Student: Which surface of the target does this binder cover? The target is 2-amino-4-hydroxy-6-hydroxymethyldihydropteridine pyrophosphokinase from Sphingomonadales, and the design is a 92-residue minibinder.

Target sequence: MSSRYLIALGSNRRHHAYGRPRDVVRAAMEELSALGTVLKRSEIFRTPPMGAAQRRFANAAAVLESEYDPMALLAAAKRMEREFGRRRGRRWGDRVLDVDIVLWSGGVWSGSALEIPHQDYRHRDFVLIPANRIAADWRDPIGGLSIRQLAARI

Starting binder: MTAEQVDEIMDFKKEFRREVKREGRKVSSEQMIEAAEEAMKQNGVNPEKAVKRFKELAEKGVPDKAMLHHVLVELVREGVSLRKFLKIVMSQ

Co-folded model of the target and the binder:
């Protein structure tokens, strides 16, 4: 009936109502309880930007128990991103919040719209560091390594 | 569950919050469970299993906001009107 998910939250942009990226992540963490029971919440971390972005990220992780299956949860996460992502006067729709589904208690989800485990998380310190604080003994169902082991390798 | 059903639930949560605030109310998990039970009965659905589960979640300390999630998903799965649920809650 319900599933547990490891969720990654990220922001690198100021929001006109919520404030700094850290405030955006804090607000998103609060909104996760609308999607289920938040069993664990990491602290908010500031990490260096990835790729071409020059702004500092704010990142956190959560363990969420939800009635939503993976596709329903994806729909809810995308809706959260849209509701958080509005910037006054911006035409190009810069995203303020990222909500990623990292791991699922059901194991592997493989579909055209969604991959769980998240395809890129195994090398992302901004996912692994906060996840290690709250879900260190969760295991990647493909490679078998725990979050603790993955975090030690970065 | 479909993306349309997820949107229905999330739209309803916004309406629910607005209505509760407008009435100056605070809706407890007990009140949500009672309203869900009534809404299910009116829809011809036996509520016993769902109500037992909701009570167990409440006893474990599930916050009211998360309780609403559990209740709404169950109502949608059973085809029970969320508007009916709201009417019952607001009449308590």
């Amino acid at each position: 009936m319900s599933s547990r998910y490891l969720i990654a939250l990220g922001s690198n942009r100021r929001h006109h109502a919520y404030g700094r990226p850290r405030d955006v992540v804090r607000a998103a963490m609060e909104e996760l309880s609308a999607l289920g029971t938040v069993l664990k919440r990491s602290e908010i971390f500031r990490t260096p930007p990835m790729g071409a972005a020059q702004r500092r990220f704010a990142n956190a992780a959560a363990v969420l128990e939800s009635e939503y299956d993976p596709m329903a949860l994806l729909a809810a996460a995308k809706r959260m991103e849209r509701e958080f992502g509005r910037r006054r006067g911006r035409r190009w729709g810069d995203r303020v919040l990222d909500v990623d589904i990292v791991l699922w208690s059901g194991g592997v989800w493989s579909g055209s719209a969604l991959e769980i485990p998240h395809q890129d998380y195994r090398h992302r310190d901004f996912v692994l560091i906060p996840a290690n604080r709250i879900a260190a003994d969760w295991r990647d169902p493909i490679g078998g390594l725990s979050i603790r082991q993955l975090a030690a390798r970065i | 569950m479909t993306a349309e059903q997820v949107d229905e639930i999330m739209d309803f949560k916004k309406e629910f919050r607005r209505e509760v605030k407008r009435e100056g109310r605070k809706v407890s998990s007990e009140q949500m469970i009672e309203a869900a039970e009534e809404a299910m009965k009116q829809n011809g659905v036996n509520p016993e299993k769902a109500v037992k589960r909701f009570k167990e979640l409440a006893e474990k300390g599930v916050p009211d906001k998360a309780m609403l999630h559990h209740v709404l998903v169950e109502l949608v799965r059973e085809g029970v009107s969320l508007r009916k649920f709201l009417k019952i809650v607001m009449s308590q």

Tutor: It covers two helices and the neighbouring strands and loops. The binder's first helix lies mainly along target Ala72 to Arg79, while its fourth meets target Ser33 to Thr37, Glu67 and Tyr68. Every structure and effect on binding here comes from a prediction, not a laboratory test. Swaps always name binder residues, and each variant is built on the running best.

Student: Is the Ala3Ser and Ile9Tyr variant predicted to bind more weakly than the starting design, or more strongly?

Tutor: Much more weakly, the prediction says. These first-helix positions originally just graze target Ala75 and Tyr68, respectively. The variant has no reliable placement on the target, and such light contacts don't explain why.

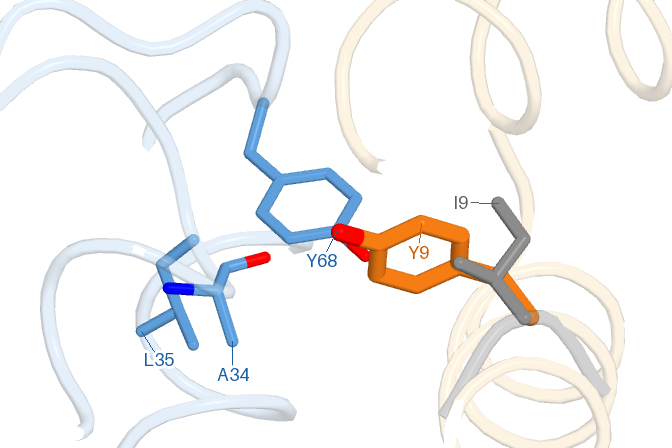
Ile9Tyr laid onto the earlier pose near target Ala34, Leu35 and Tyr68, with the old side chain gray, the new one orange and target residues blue. These views use one predicted model apiece and draw its polar contacts as dashes; the description keeps to bonds found in a majority of the models.

Student: True or false: Leu57Lys with His70Tyr would boost predicted affinity.

Tutor: True, predicted affinity goes up, and this becomes the running best. In the fourth helix, His70 hydrogen-bonds to target Thr37 and Glu67. Tyr70 still bonds to Thr37 and rests against Glu67, but its longer reach adds bonds to the backbone of target Thr37 and Glu65. Position 57, in the third helix, goes from no lasting contact to brushing target Ser2 and Glu67. Tyrosine looks the likelier contributor, though the swaps aren't separated.

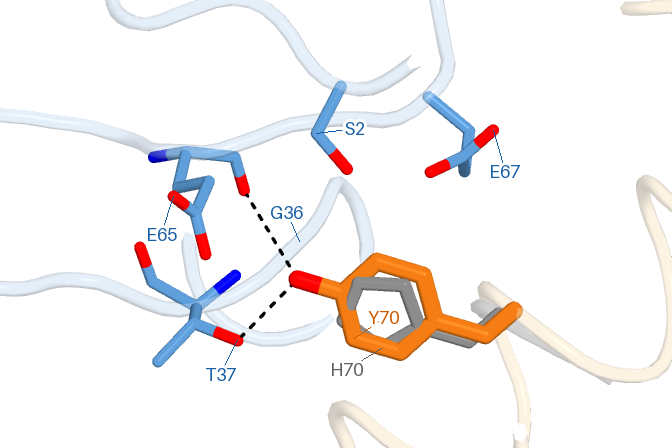
His70Tyr with target Thr37, Glu65 and Glu67.

Student: Is the Val6Asn and Lys13Trp variant likely to gain or lose affinity?

Tutor: It is predicted to lose a great deal. Val6 nestles among target Tyr68, Ala72, Ala75 and Ala76, while Lys13 bonds to the backbone of target Ala34. The variant sits differently, with Asn6 at target Phe45 and Arg46 and Trp13 against Pro48. Putting a polar amide on a hydrophobic patch and removing a hydrogen bond could both undermine the original placement.

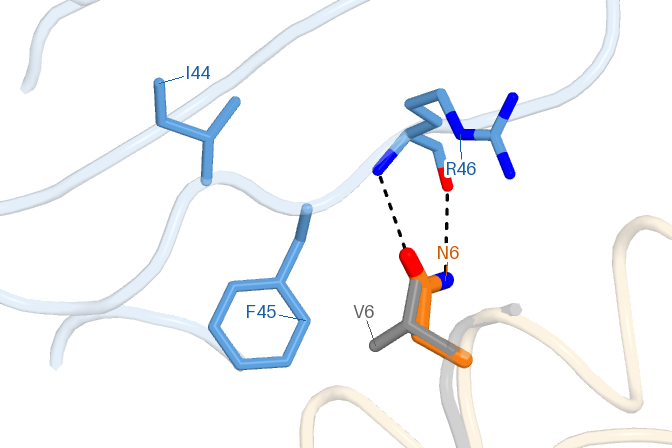
Val6Asn near target Ile44, Phe45 and Arg46, with the old binder laid onto the new pose.

Student: Tell me plainly whether Glu38Lys with Ala66Ser helps or harms predicted binding.

Tutor: It helps in the prediction, so both carry forward. Binder Ala66 leans on target Thr37, whereas serine offers a small hydroxyl that bonds to the backbone of target Gly36. That may outweigh Tyr70 losing its bond to target Glu65. Position 38, in the second helix, has no lasting contact either way, though its charge reversal could matter indirectly.

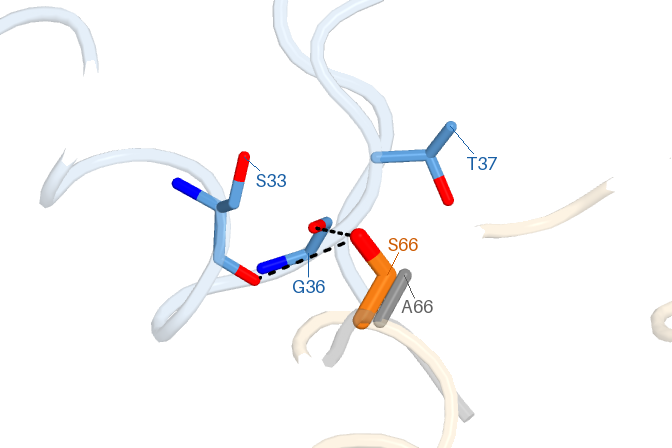
Ala66Ser with target Ser33, Gly36 and Thr37.

Student: What's Asp11Lys with His69Leu likely to do to binding?

Tutor: It is expected to diminish it sharply, with no dependable pose emerging. Asp11 forms a salt bridge with target Arg79, where lysine would bring a like charge. His69 fits against target Leu35, Gly36, Glu67 and Tyr68 and bonds to the backbone of Leu35 and Glu67, which leucine's side chain cannot do. Either change could be responsible.

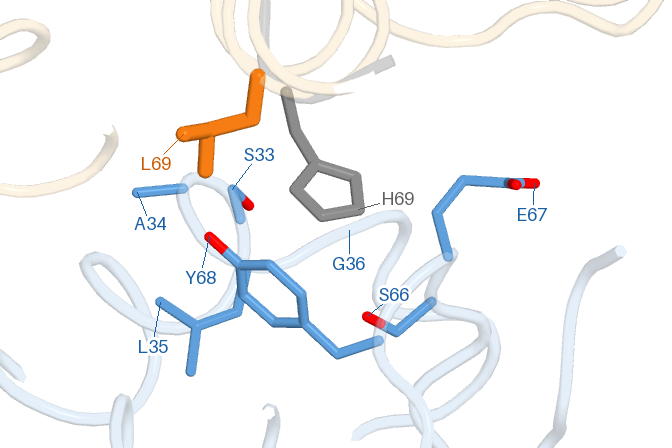
His69Leu laid onto the earlier pose near target Leu35, Gly36, Glu67 and Tyr68.

Student: Up, down or flat: how does Asp11Trp with Tyr70Ser affect predicted binding?

Tutor: Far down, as modelled. Trp11 gives up the salt bridge to target Arg79 and finds no stable partner. Ser70 bonds to target Glu67 but loses tyrosine's bonds to Thr37, presumably being too short. New contacts elsewhere, including a bridge from binder Lys57 to target Glu67, apparently don't compensate.

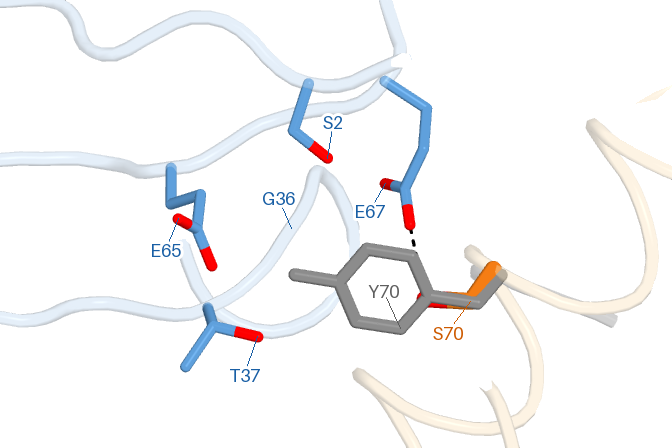
Tyr70Ser with target Thr37, Glu65 and Glu67.

Student: Is the Met10Glu and Lys65Tyr variant expected to bind more weakly or more strongly than the running best?

Tutor: More weakly, by prediction. Met10 lies against target Ala76 and Arg79. Glu10 bonds to target Tyr68 and stays by Arg79, but brings a charge into a partly hydrophobic spot. Binder Lys65, in the fourth helix, bridges to target Glu31, bonds to the backbone of Glu30 and touches Ser33 and Ala34; tyrosine keeps only Ser33. The cost can't be divided between them.

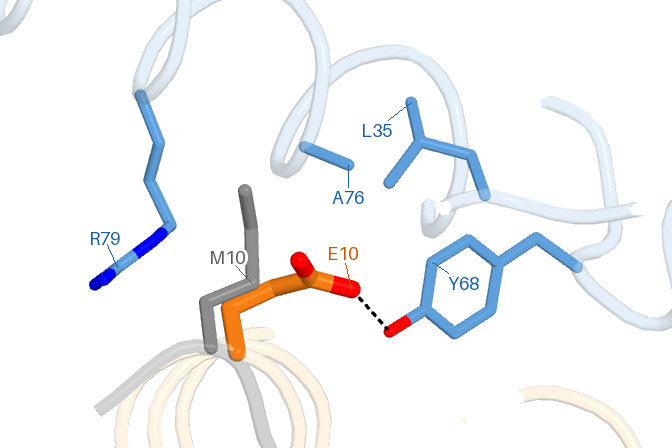
Met10Glu with target Leu35, Tyr68, Ala76 and Arg79.

Student: True or false: Lys65Arg with His69Phe would raise computed affinity.

Tutor: False; predicted affinity drops steeply. Binder Arg65 keeps the bond to target Glu30 but loses the bridge to Glu31. Phe69 covers much the same surface as histidine, yet makes neither backbone hydrogen bond. That suggests filling this space is not enough without the ring's nitrogens.

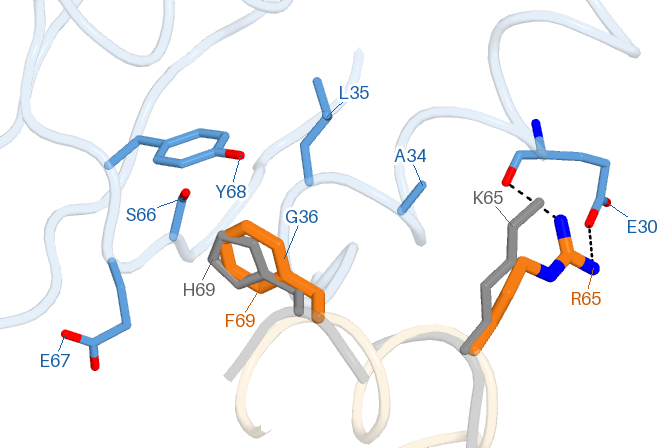
His69Phe and Lys65Arg with target Glu30, Leu35, Glu67 and Tyr68.

Student: Is Ile9Arg with Arg77Gln likely to gain or lose affinity?

Tutor: It is expected to lose it heavily. Arg9 merely grazes target Tyr68, as isoleucine does. Arg77, in the fourth helix, holds target Glu67 through both a salt bridge and a backbone bond, while the shorter, neutral glutamine holds nothing. Binder His69 also loses its grip on that glutamate. Arg77 looks important, although both variants that alter Ile9 fare badly too.

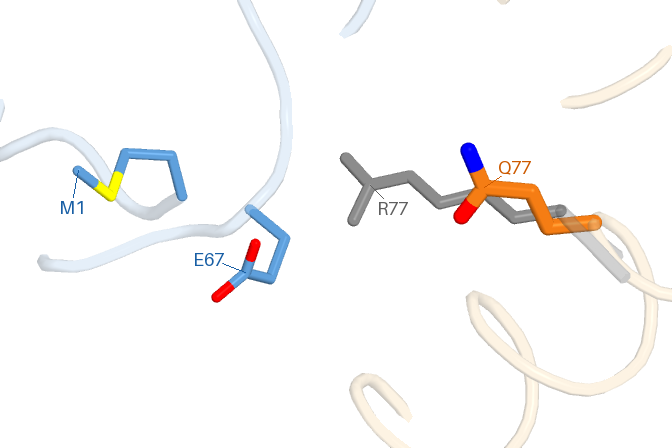
Arg77Gln with target Met1 and Glu67.

Student: Plainly, does Lys13Trp with His69Trp help or harm modelled binding?

Tutor: It harms predicted binding severely, and the binder has no trustworthy placement. Both original residues bond to target backbone, Lys13 at Ala34 and His69 at Leu35 and Glu67. Two bulky indole rings may be unable to fit so close to the main chain and preserve those bonds.

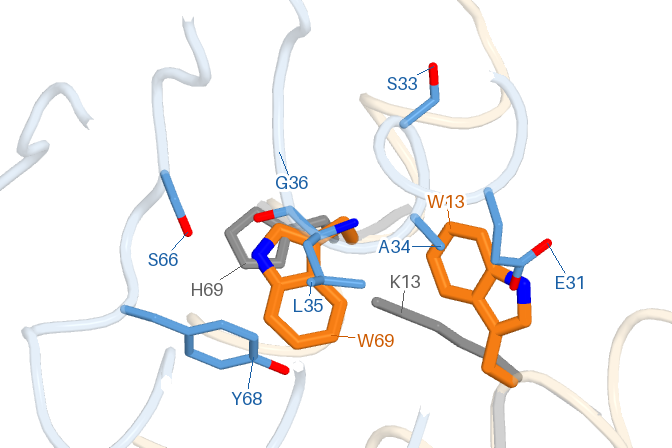
His69Trp and Lys13Trp laid onto the earlier pose near target Ala34, Leu35, Gly36 and Tyr68.

Student: What's Lys65Phe with Ser66Glu likely to do?

Tutor: It is predicted to diminish binding. Binder Phe65 touches only target Ser33, giving up lysine's polar links to Glu30 and Glu31. Binder Glu66 bonds to target Ser33 and lies over Gly36 and Thr37, but loses serine's bond to the Gly36 backbone. A larger, charged side chain may suit that close approach poorly.

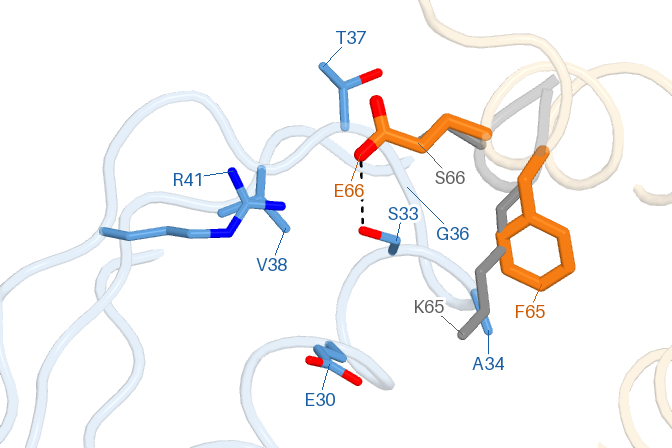
Ser66Glu and Lys65Phe with target Glu30, Ser33, Gly36 and Thr37.

Student: Up, down or flat for Met10Phe with Lys13Gln?

Tutor: Up, by prediction, making this the running best. Phe10 leaves target Ala76, stays on Arg79 and reaches Leu35 and Met80, hydrophobic partners suited to its ring. Gln13 preserves the backbone bond to target Ala34 without lysine's charge. Binder Tyr70 regains its bond to target Glu65, while binder Lys65 loses its bond to target Glu30. Neither swap can take the credit alone.

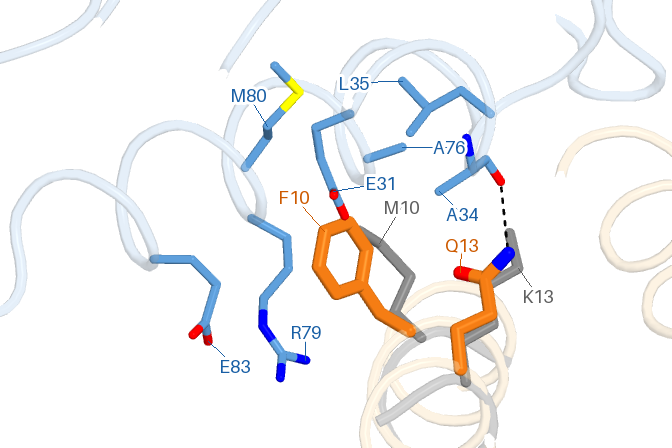
Met10Phe and Lys13Gln with target Ala34, Leu35, Arg79 and Met80.

Student: Is Ser66Asn with Tyr70Leu predicted to bind more weakly or more strongly?

Tutor: More weakly, as modelled. Binder Asn66 reproduces serine's contacts with target Gly36 and Thr37. Leu70 still rests on target Glu67 but cannot make tyrosine's hydrogen bonds to Thr37 and Glu65. The missing hydroxyl is the more obvious suspect, though binder Lys65 also loses its bridge to target Glu31.

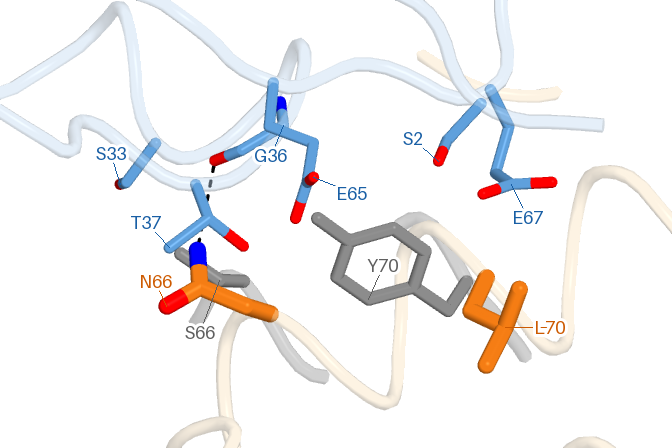
Tyr70Leu and Ser66Asn with target Gly36, Thr37, Glu65 and Glu67.

Student: True or false: Asp7Met with Phe10Leu would boost predicted affinity.

Tutor: False; predicted affinity stays about level, so the running best stands. In the first helix, Met7 trades aspartate's bridges to target Arg79 and Arg82 for packing against Ala75 and Arg79. Leu10 touches target Ala76 and Arg79, as methionine does there. Nonpolar contact may offset the lost charge pairs.

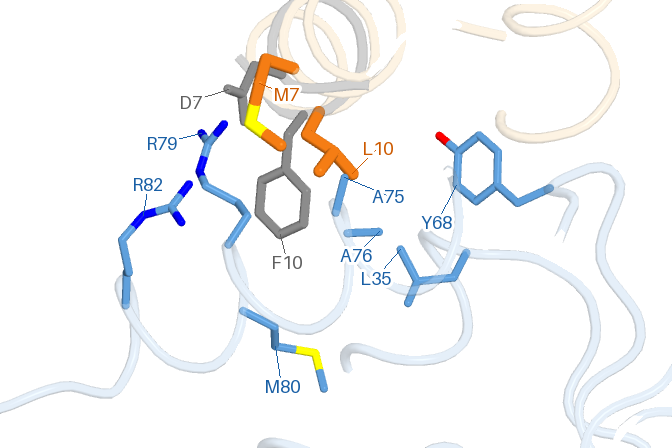
Phe10Leu and Asp7Met with target Ala75, Ala76, Arg79 and Arg82.

Student: Is the Phe10Ser and Lys65Phe variant likely to gain or lose affinity?

Tutor: Likely neither; predicted affinity roughly holds. Ser10 retains only target Arg79, and binder Phe65 only target Ser33. The contacts don't explain why so much can go at so little cost. The result argues against phenylalanine being essential at position 10, and points toward Ser66Glu as the trouble in the earlier Lys65Phe variant.

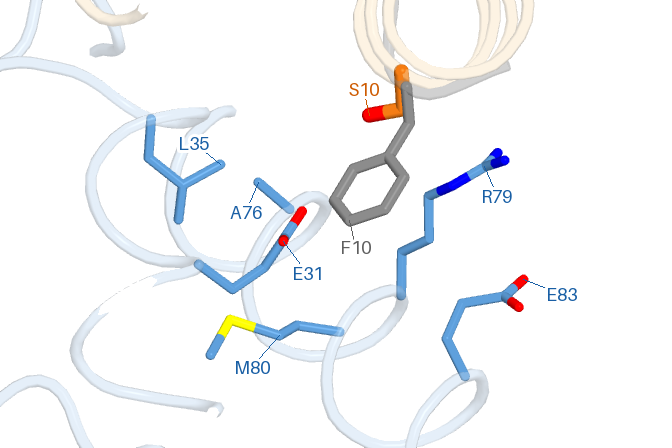
Phe10Ser with target Leu35, Arg79 and Met80.

Student: Tell me plainly whether Ala3Glu with Val6Asn helps or harms.

Tutor: It harms predicted binding badly. Glu3 loses alanine's faint contact with target Ala75. Asn6 bonds to the backbone of target Ala72 and touches Ala75, but abandons Tyr68 and Ala76. Both Val6Asn variants fare very poorly, which suggests this patch prefers a nonpolar partner, though each includes a second swap.

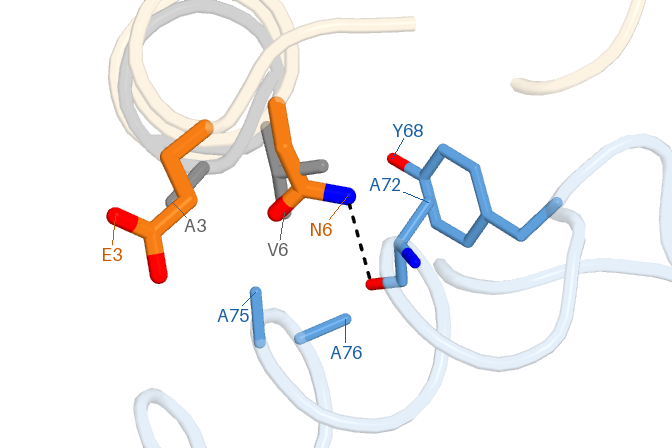
Val6Asn and Ala3Glu with target Tyr68, Ala72, Ala75 and Ala76.

Student: What's Lys14Ala with Lys65Phe likely to do to binding?

Tutor: Very little, the prediction says. Lys14, in the first helix, bridges to target Glu83 but also sits near the positive Arg79, so alanine removes an attraction and a repulsion that may roughly cancel. Binder Phe65 keeps the contacts with target Ser33 and Ala34, and the bridge to Glu31 again seems dispensable.

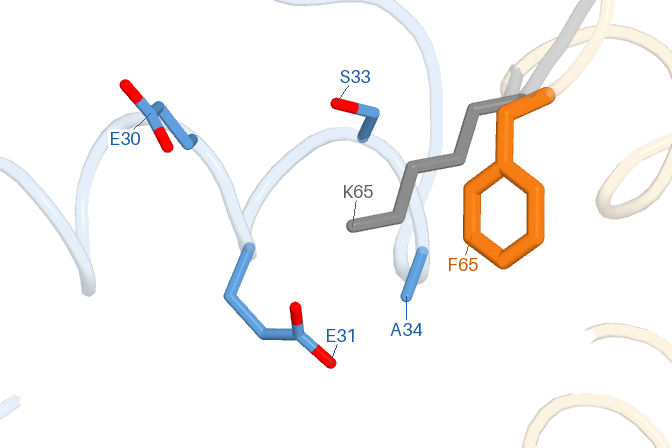
Lys65Phe with target Glu31, Ser33 and Ala34.

Student: Up, down or flat for Phe10Tyr with Lys57Tyr?

Tutor: Flat, as computed. Tyr10 keeps target Arg79 and Met80, exchanges Leu35 for Glu83 and bonds to Glu31. Tyr57 turns a light touch into a hydrogen bond with target Glu67, and binder Lys60 gains a bridge to target Glu65. These extra polar links may only replace interactions with water.

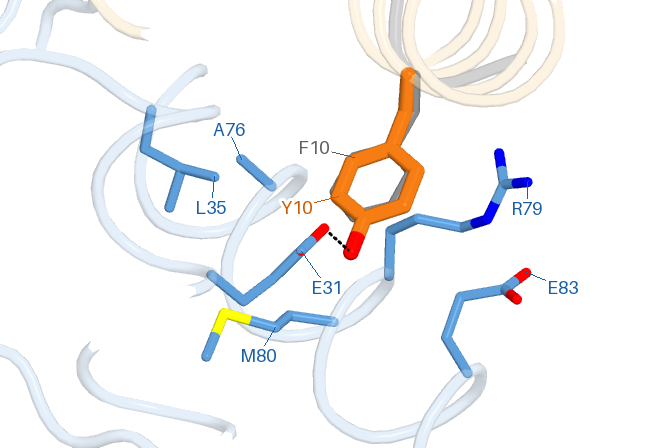
Phe10Tyr with target Glu31, Leu35, Arg79, Met80 and Glu83.

Student: Which design comes out best overall?

Tutor: The one carrying Met10Phe, Lys13Gln, Glu38Lys, Leu57Lys, Ala66Ser and His70Tyr. It is predicted to bind far better than the start, with a confidently modelled interface.

Final binder: MTAEQVDEIFDFQKEFRREVKREGRKVSSEQMIEAAEKAMKQNGVNPEKAVKRFKEKAEKGVPDKSMLHYVLVELVREGVSLRKFLKIVMSQ

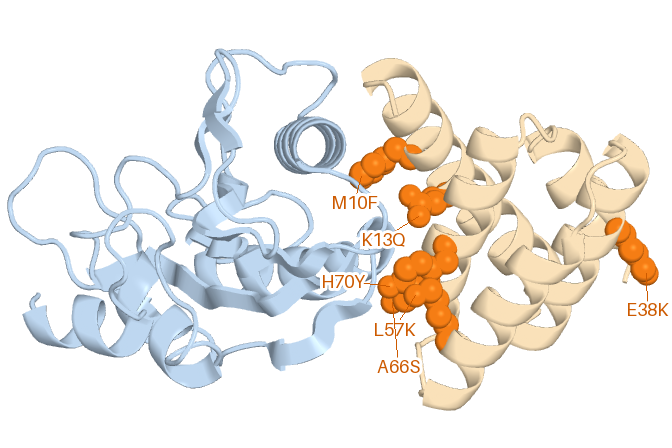
The whole final complex, with the target pale blue, the binder pale orange and side chains that differ from the start as orange spheres.

Student: So what does this target want from a binder?

Tutor: The predictions favor hydrogen bonds to its accessible backbone, though paired swaps make each assignment an inference. On the binder's fourth helix, that means histidine at 69 for target Leu35 and Glu67, tyrosine at 70 for target Thr37 and Glu65, a small polar serine at 66 for target Gly36, and arginine at 77 for target Glu67.

On the first helix, they favor a compact hydrophobic residue at 6 against target Tyr68 and the nearby alanines, an acid at 11 facing target Arg79, and a slender hydrogen-bond donor such as glutamine at 13 for target Ala34. Binder positions 7, 10, 14, 57 and 65 appear more forgiving.

The changes to avoid are those seen only in variants predicted to bind worse, chiefly replacing binder His69, Tyr70, Arg77 or Asp11, or putting asparagine at 6, tryptophan at 13, or glutamate at 10 or 66. Binder Ala3 and Ile9 are also safer left alone, even though they hardly meet the target.